The target is the copper amine oxidase-like N-terminal domain-containing protein from Aquificales.

Target sequence, possibly one domain of the protein: MPIKEFGKILNWKLLLLSLFSATALQFYVAVKQKVPFQIEVPIEGIPKGYTVFPEKAIIFGKLSEKLYRQEVLNCFKATVKWEKGKRYLHVEVKVSIPSPFVEIEGVHPQAVQVRPTPF

Starting nanobody, numbered sequentially along the chain: QVQLVESGGGPVEAGGSLRLSCAASGRTSSISSMAWFRQAPGKEREFLSVLLLEVNYTSIADSVKGRFTMSRDPAKITVYLQMNGLKPEDTAVYYCAANTNPSSPFGNGGPPDADWGQGTQVTVSS

Predicted structure:
Amino acid sequence: MPIKEFGKILNWKLLLLSLFSATALQFYVAVKQKVPFQIEVPIEGIPKGYTVFPEKAIIFGKLSEKLYRQEVLNCFKATVKWEKGKRYLHVEVKVSIPSPFVEIEGVHPQAVQVRPTPF
Amino acid sequence: QVQLVESGGGPVEAGGSLRLSCAASGRTSSISSMAWFRQAPGKEREFLSVLLLEVNYTSIADSVKGRFTMSRDPAKITVYLQMNGLKPEDTAVYYCAANTNPSSPFGNGGPPDADWGQGTQVTVSS
């Protein structure tokens, strides 16, 4: 192996090791340092002509402190899977944050009452 | 607009126990969560515990889990911090905070718009 290629390979490996070590530390901290959160969101998935009671849900759990920003709160949704003729529907939580960084402890309410829209 | 009064602090010997109380008054119907923090001299404020009132969910910081527990009085807006197995390192001013924002995290700095109590001193002697 030429001496020039050896020095080039060594400098590149040192750079990659440094980037990997820094990234690994940031990932570990982001996964391990979580804070409690709650977020109130509207319940989605309701067709026209109907409403649900209550109309909002509270999603709660723990979230990486490193990732907490106002825009991250928009990554949480509460939905129902519409089923015709059902009086009550279960509330589902949809999260677009990767699972190591968030722990969902629950949603309140877990089910909502379906009602026709009045007048 | 929410007033918070902490009580129950004081001197205690290592290994001892204390129960702190935080009574809320004023516009208490708007409170969504209540939390405990502490600040030792020369250190940053440290999150200890939070109670999310509507869902009755409690979270305790890992640094004090197993020794501290948080509870509430069901009849009024009062929260407690039961502190067991106290160590000299637990010496700090303990603060209660109330937050009206229904979408909020609780980190070590606390919510920026929370109402804070005046604090109660806990001193643990060796």

All structures here were computed rather than measured, and every verdict on binding is a prediction drawn from the modeled interface.

## Step 1: Leu52→Ser

In the binder's CDR2, Leu52 lay against the target's Gln38 and Phe60. Replacing it with serine had a negative predicted effect, so the starting sequence remained the working design. Ser52 hydrogen-bonded to Gln38 but lost Phe60. New hydrogen bonds also appeared elsewhere, yet they apparently could not repay the lost nonpolar contact.

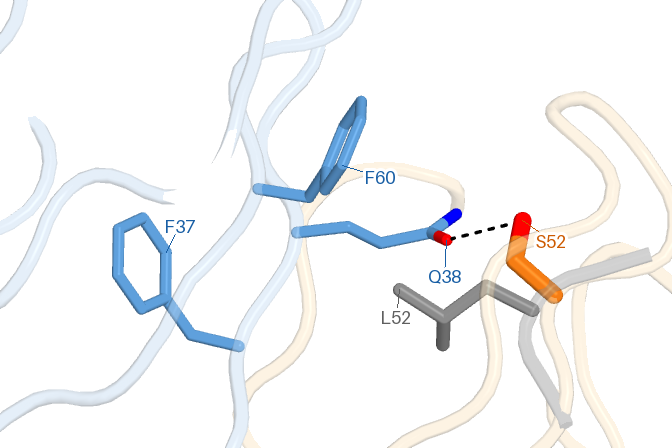
Binder Leu52→Ser beside target Phe37, Gln38 and Phe60, with the old side chain gray, the new one orange and target residues blue, as in all close-ups. These views use one predicted model apiece and draw its polar contacts as dashes; the discussion ignores those that don't recur across predictions.

## Step 2: Pro102→Arg and Asn108→Thr

In CDR3, Pro102 touched the target's Glu40 and hydrogen-bonded through its backbone to Gln38, while Asn108 only grazed target Glu65. The calculation favored the pair, and both mutations entered the working design. Arg102 made a salt bridge and a backbone hydrogen bond with Glu40 and reached target Ile58. Thr108 bonded to Glu65 through both backbone and side chain. Either residue could explain the gain.

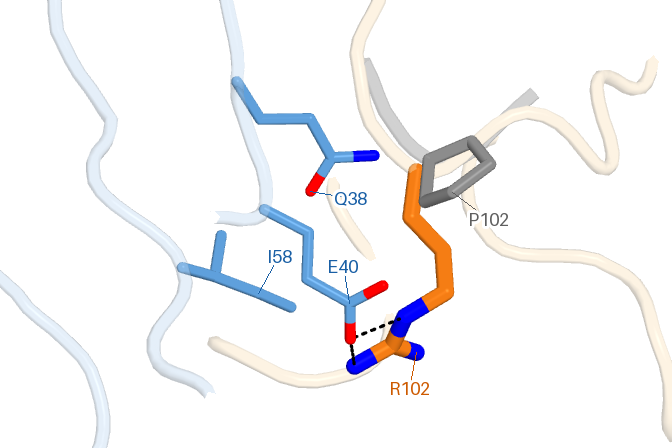
Binder Pro102→Arg with target Gln38, Glu40 and Ile58.

## Step 3: Tyr57→Leu and Ser59→Leu

CDR2's Tyr57 rested on the target's Phe60 and Glu105, and Ser59 on its Pro36. The double mutation was disfavored by the calculation and dropped. The leucines kept Phe60 and Pro36, but the Glu105 contact vanished and binder Val50 lost Pro36. These losses may have outweighed a new salt bridge between binder Asp62 and target Lys62.

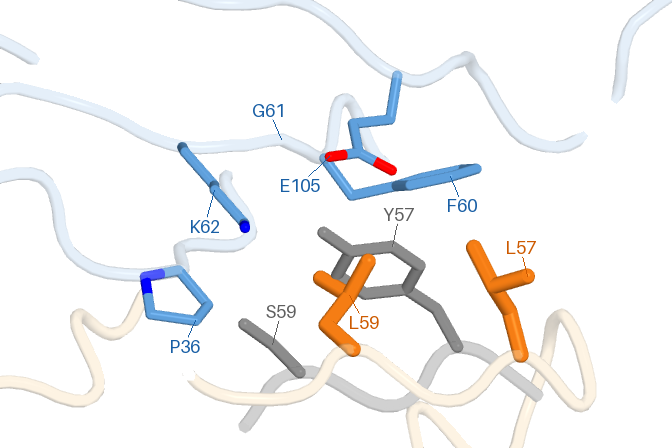
Binder Tyr57→Leu and Ser59→Leu with target Pro36, Phe60, Gly61, Lys62 and Glu105.

## Step 4: Asn101→Asp and Ser104→Ala

CDR3's Asn101 brushed the target's Gln38, while Ser104 shared a backbone hydrogen bond with it. The predicted effect was neutral, and neither mutation was kept. Asp101 stayed peripheral and Ala104 preserved the bond, which needed only main-chain atoms.

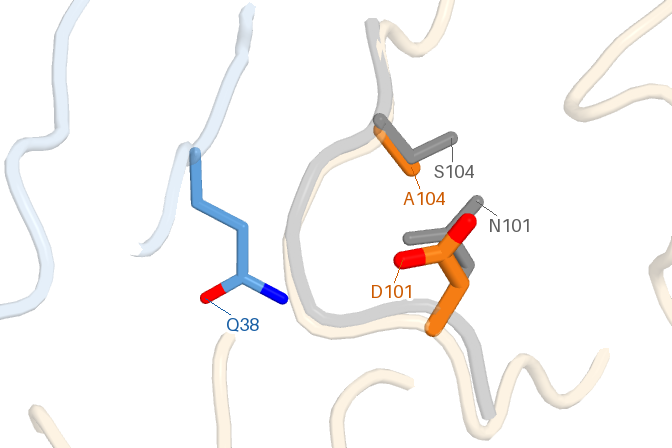
Binder Asn101→Asp and Ser104→Ala with target Gln38.

## Step 5: Leu52→Phe and Arg102→Pro

Binder Leu52 still touched target Gln38 and Phe60, and Arg102 held its salt bridge to target Glu40. Together, the mutations had a positive predicted effect and were carried forward. Phe52 left Phe60 and spread along the target strand over Pro36, Phe37 and Gln38, while the restored Pro102 made only light contact. The ring's broad face may have supplied the gain, though it was not tested alone here. The salt bridge was evidently dispensable.

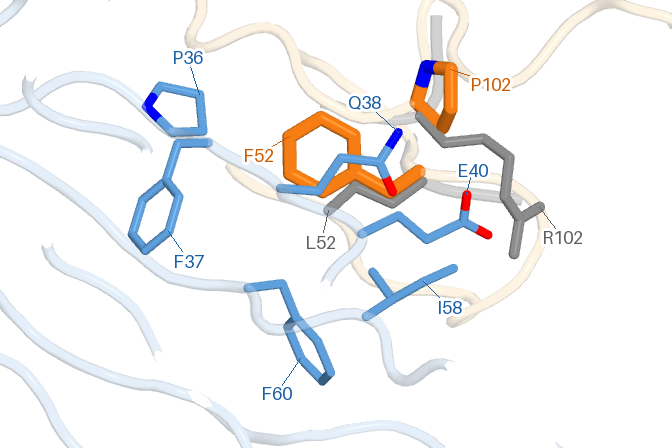
Binder Leu52→Phe and Arg102→Pro with target Pro36, Phe37, Gln38, Glu40, Ile58 and Phe60.

## Step 6: Pro105→Phe

Pro105 in CDR3 leaned on the target's Tyr68. Phenylalanine there was favored by the calculation and joined the working design. It retained Tyr68 and also reached target Phe37, Leu63 and Leu73. Because this mutation came alone, it earned the credit, most likely by burying a hydrophobic patch that proline was too small to cover.

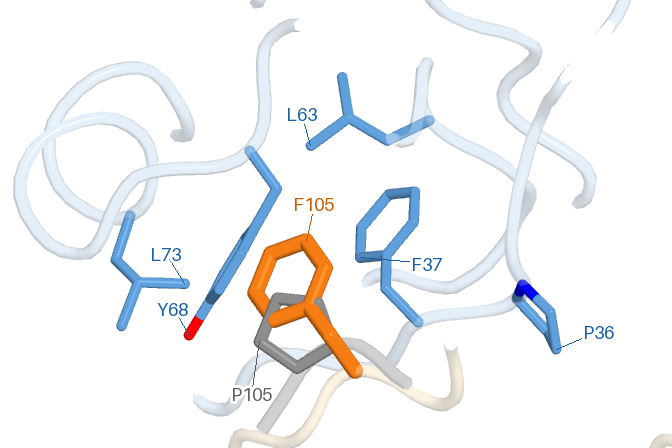
Binder Pro105→Phe with target Pro36, Phe37, Leu63, Tyr68 and Leu73.

## Step 7: Glu54→Lys and Gly109→Leu

CDR2's Glu54 sat against target Ile58 and His108, whereas CDR3's Gly109 had no lasting contact with the target. The calculation was indifferent to the pair, and the working design stood. Lys54 touched the same residues despite its opposite charge, and Leu109 found no partner.

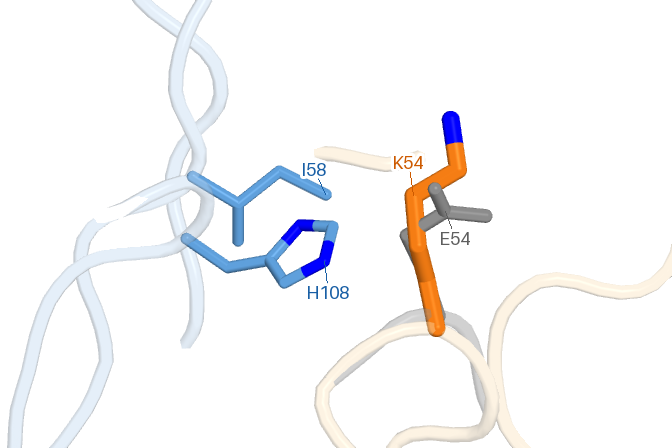
Binder Glu54→Lys with target Ile58 and His108.

## Step 8: Phe52→Val

Binder Phe52 covered target Pro36, Phe37 and Gln38. With valine in its place, the predicted effect was negative, so phenylalanine stayed. Val52 reached only Gln38. As in step 1, hydrogen bonds appeared elsewhere without rescuing the design, suggesting that this site needed a longer nonpolar side chain.

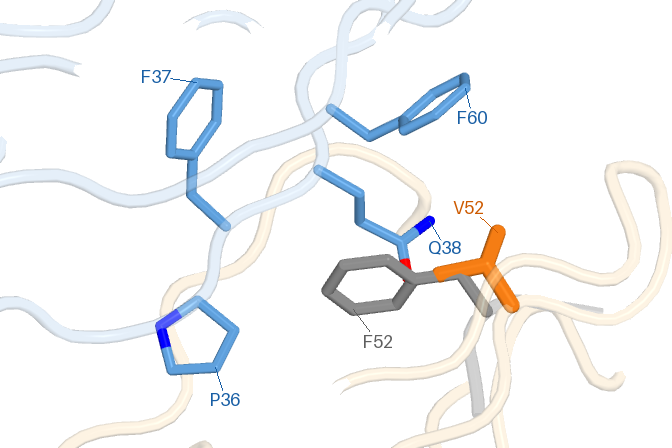
Binder Phe52→Val with target Pro36, Phe37, Gln38 and Phe60.

## Step 9: Asn99→Asp

Asn99 in CDR3 made no consistent contact with the target. Aspartate was neither favored nor disfavored and was not adopted. It also stayed clear of the target, so its charge probably had nothing to act on.

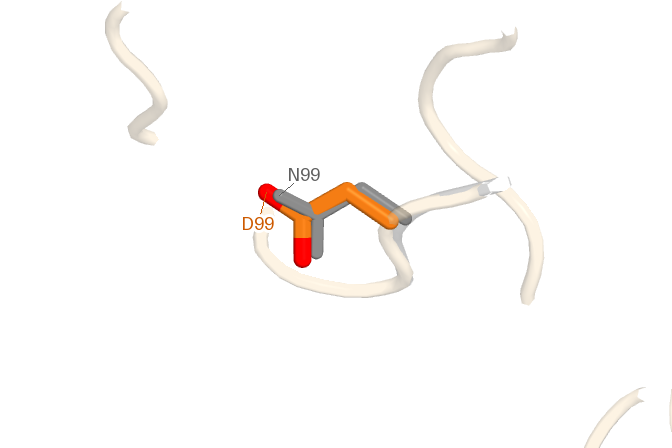
Binder Asn99→Asp, with no target residue near enough to draw.

## Step 10: Phe52→Tyr and Phe105→Leu

Binder Phe52 lay along target Pro36 to Gln38, and Phe105 occupied the patch of target Phe37, Leu63, Tyr68 and Leu73. The calculation strongly disfavored this pair, which was discarded. Tyr52 kept Phe37 and Gln38 and hydrogen-bonded to the Pro36 backbone, while Leu105 lost Leu63 and Leu73. Uncovering those leucines would fit step 6, but burying the tyrosine hydroxyl may also have been costly.

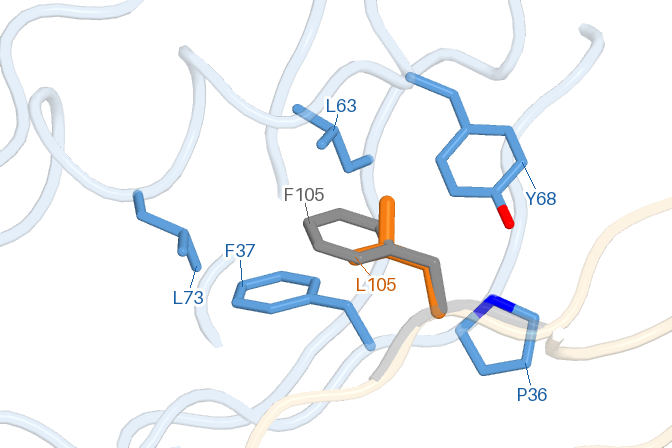
Binder Phe105→Leu with target Pro36, Phe37, Leu63, Tyr68 and Leu73.

## Step 11: Asn99→Asp and Pro112→Gly

Neither Asn99 nor Pro112 in CDR3 engaged the target consistently. The prediction hardly moved, and the working design was unchanged. Both replacements stayed off the interface, and any flexibility added by glycine seemed to matter little.

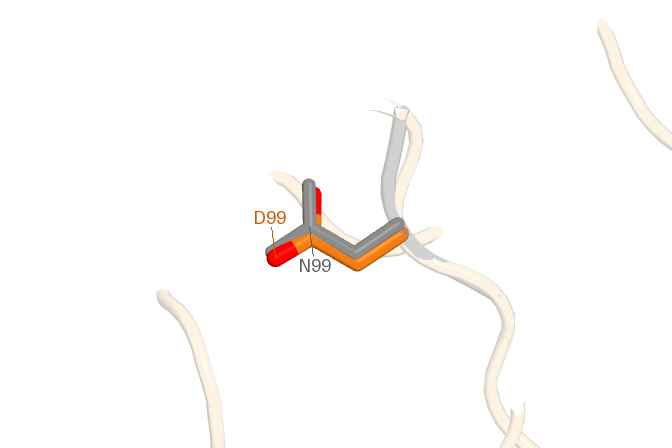
Binder Asn99→Asp, with no target residue within drawing range.

## Step 12: Phe52→Ile and Ser59→Lys

Binder Phe52 and Ser59 both touched target Pro36, with the ring extending over Phe37 and Gln38. The predicted effect of replacing them was negative, and both were left as they had been. Ile52, like valine, reached only Gln38. Lys59 kept Pro36 but brought its positive charge close to the target's Lys62. Lost packing, repulsion or both could have been responsible.

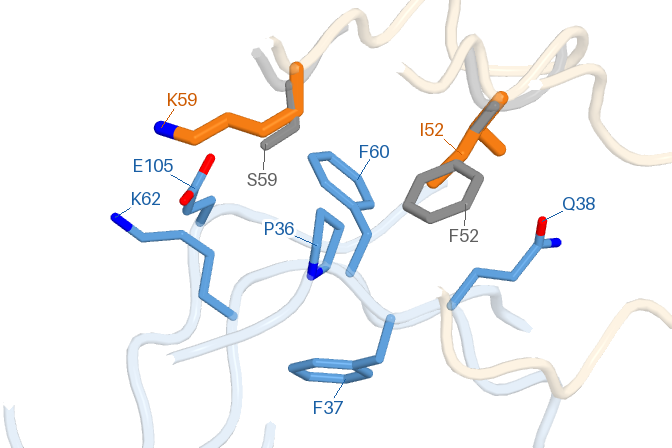
Binder Phe52→Ile and Ser59→Lys with target Pro36, Phe37, Gln38, Phe60, Lys62 and Glu105.

## Step 13: Glu54→Lys

Binder Glu54, next to target Ile58 and His108, was now mutated alone. The predicted effect was negligible, and glutamate stayed. Lys54 kept both contacts, and binder Phe105 picked up target Val72 without evident benefit. Position 54 probably contributed through the carbon stem that glutamate and lysine share, rather than through charge.

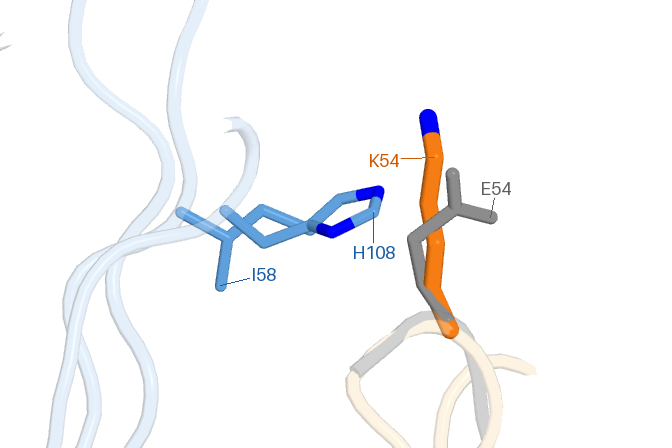
Binder Glu54→Lys beside target Ile58 and His108.

## Step 14: Asn99→Asp and Pro111→Gly

Like Asn99, CDR3's Pro111 lay away from the interface. Mutating both made no appreciable difference to the calculation, and neither change was retained. Asp99 and Gly111 formed no stable target contacts, which likely explained the indifference.

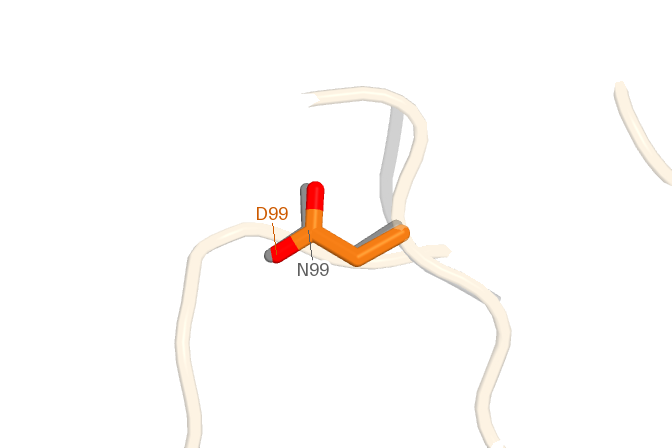
Binder Asn99→Asp, with no target residue close enough to show.

## Step 15: Thr108→Val

Binder Thr108 hydrogen-bonded to target Glu65 through its backbone and its hydroxyl. Valine had a neutral predicted effect, so threonine remained. Val108, similar in shape but lacking the hydroxyl, kept only the backbone bond. The side-chain bond therefore seemed to add little, perhaps because water could serve Glu65 equally well.

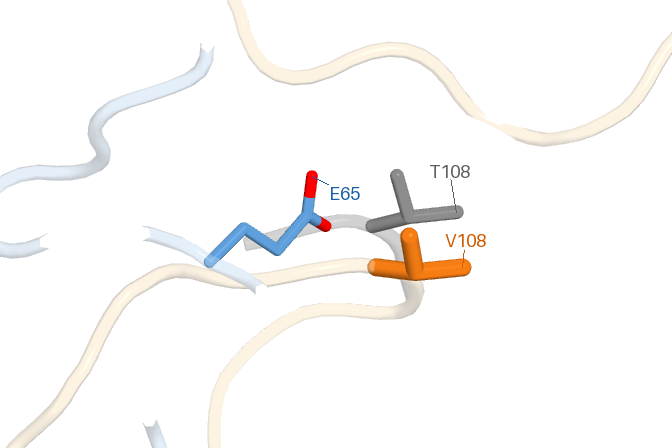
Binder Thr108→Val with target Glu65.

## Step 16: Phe52→Leu and Ser104→Val

Binder Phe52 spanned target Pro36 to Gln38, and Ser104 made its backbone bond to Gln38. The calculation rated the pair about level with the working design, which was kept. Leu52 returned to Gln38 and target Phe60, and Val104 preserved the backbone bond. Leucine may have been adequate because it reached Phe60, which valine and isoleucine had missed, or Val104 may have offset a loss. Either way, the result cautioned against crediting step 5 to phenylalanine alone.

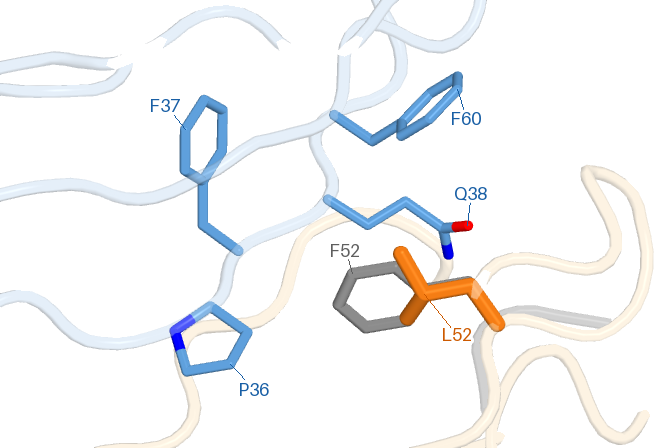
Binder Phe52→Leu with target Pro36, Phe37, Gln38 and Phe60.

## Step 17: Val50→Ile and Phe52→Lys

CDR2's Val50 and Phe52 both met target Pro36, and Phe52 also covered Phe37 and Gln38. The predicted effect was strongly negative, and the pair was rejected. The model could not place this binder reliably, so no new contacts could be read. Burying a charge in a largely nonpolar site was a plausible cause, though Ile50 might also have crowded Pro36.

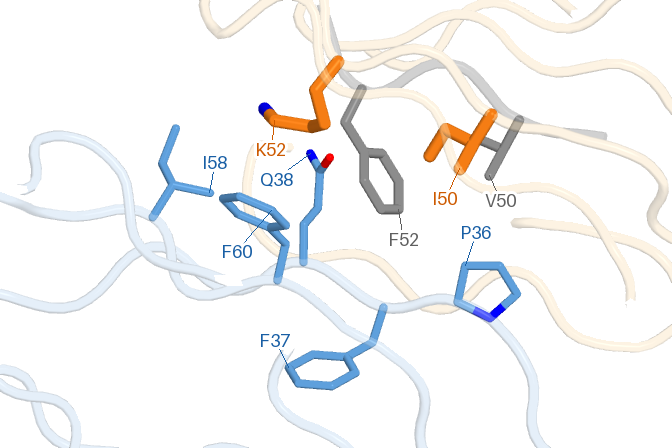
Binder Val50→Ile and Phe52→Lys with target Pro36, Phe37, Gln38, Ile58 and Phe60.

## Step 18: Ser103→Ile and Phe106→Leu

In CDR3, Ser103 touched target Ile39 and hydrogen-bonded to the Glu40 backbone, while Phe106 lay against target Pro36 and shared a backbone bond with it. The calculation disfavored these mutations, and they were not kept. Ile103 lost both of serine's contacts and met target Leu73 instead. Leu106 retained the backbone bond but not the packing. Binder Ser32 and Pro102 also lost contact with target Gln38 and Glu40, respectively, suggesting a looser hold on the strand.

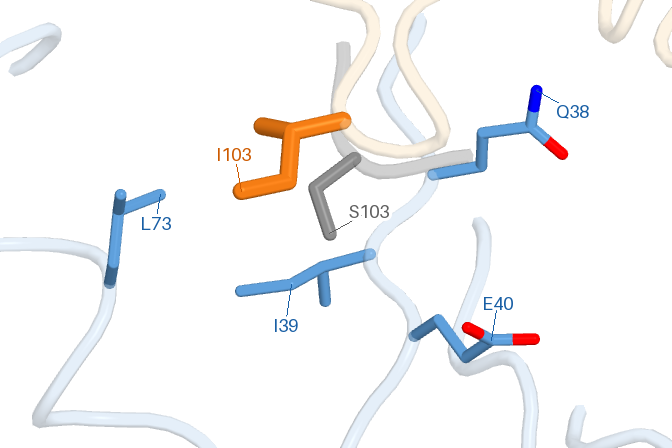
Binder Ser103→Ile with target Gln38, Ile39, Glu40 and Leu73.

## The final design

The best design overall was the one reached in step 6, carrying Leu52→Phe, Pro105→Phe and Asn108→Thr. The calculation favored it strongly over the start and modeled its interface with confidence.

Final sequence: QVQLVESGGGPVEAGGSLRLSCAASGRTSSISSMAWFRQAPGKEREFLSVLFLEVNYTSIADSVKGRFTMSRDPAKITVYLQMNGLKPEDTAVYYCAANTNPSSFFGTGGPPDADWGQGTQVTVSS

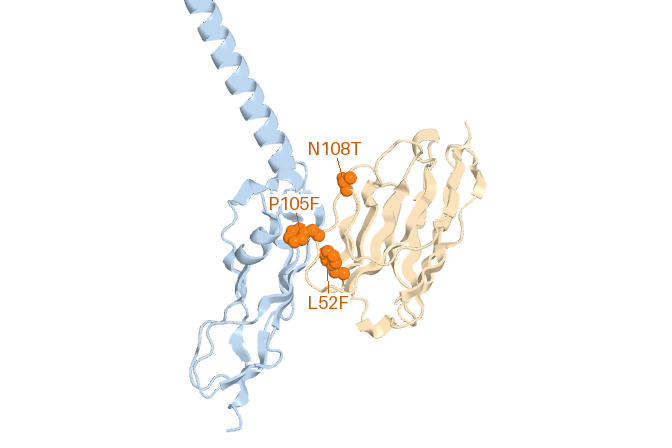
The whole final complex, with the target pale blue, the binder pale orange and side chains that differ from the start shown as orange spheres.

## What this target wants

The predictions favored a binder that gripped the target strand from Pro36 to Glu40 and covered the nonpolar surfaces beside it. Binder positions 104 and 106 supplied backbone hydrogen bonds, with 104 accepting serine, alanine or valine. Ser103 and Phe106 were best left together.

The clearest predicted gain came from a large aromatic at binder position 105, against target Phe37, Leu63, Tyr68 and Leu73. Position 52 did best with phenylalanine or leucine, while Tyr57 and a small residue at 59 fared better than the replacements tried. Threonine and valine served equally at 108, opposite target Glu65. Charge at 54 mattered little, as did the mutations tried at 99, 101, 109, 111 and 112.

The predictions argued against small side chains at 52. On the less certain evidence of paired mutations, they also argued against isoleucine, tyrosine or lysine there, leucine at 105, and a positive charge near target Lys62. Above all, they disfavored giving up nonpolar coverage in exchange for extra hydrogen bonds.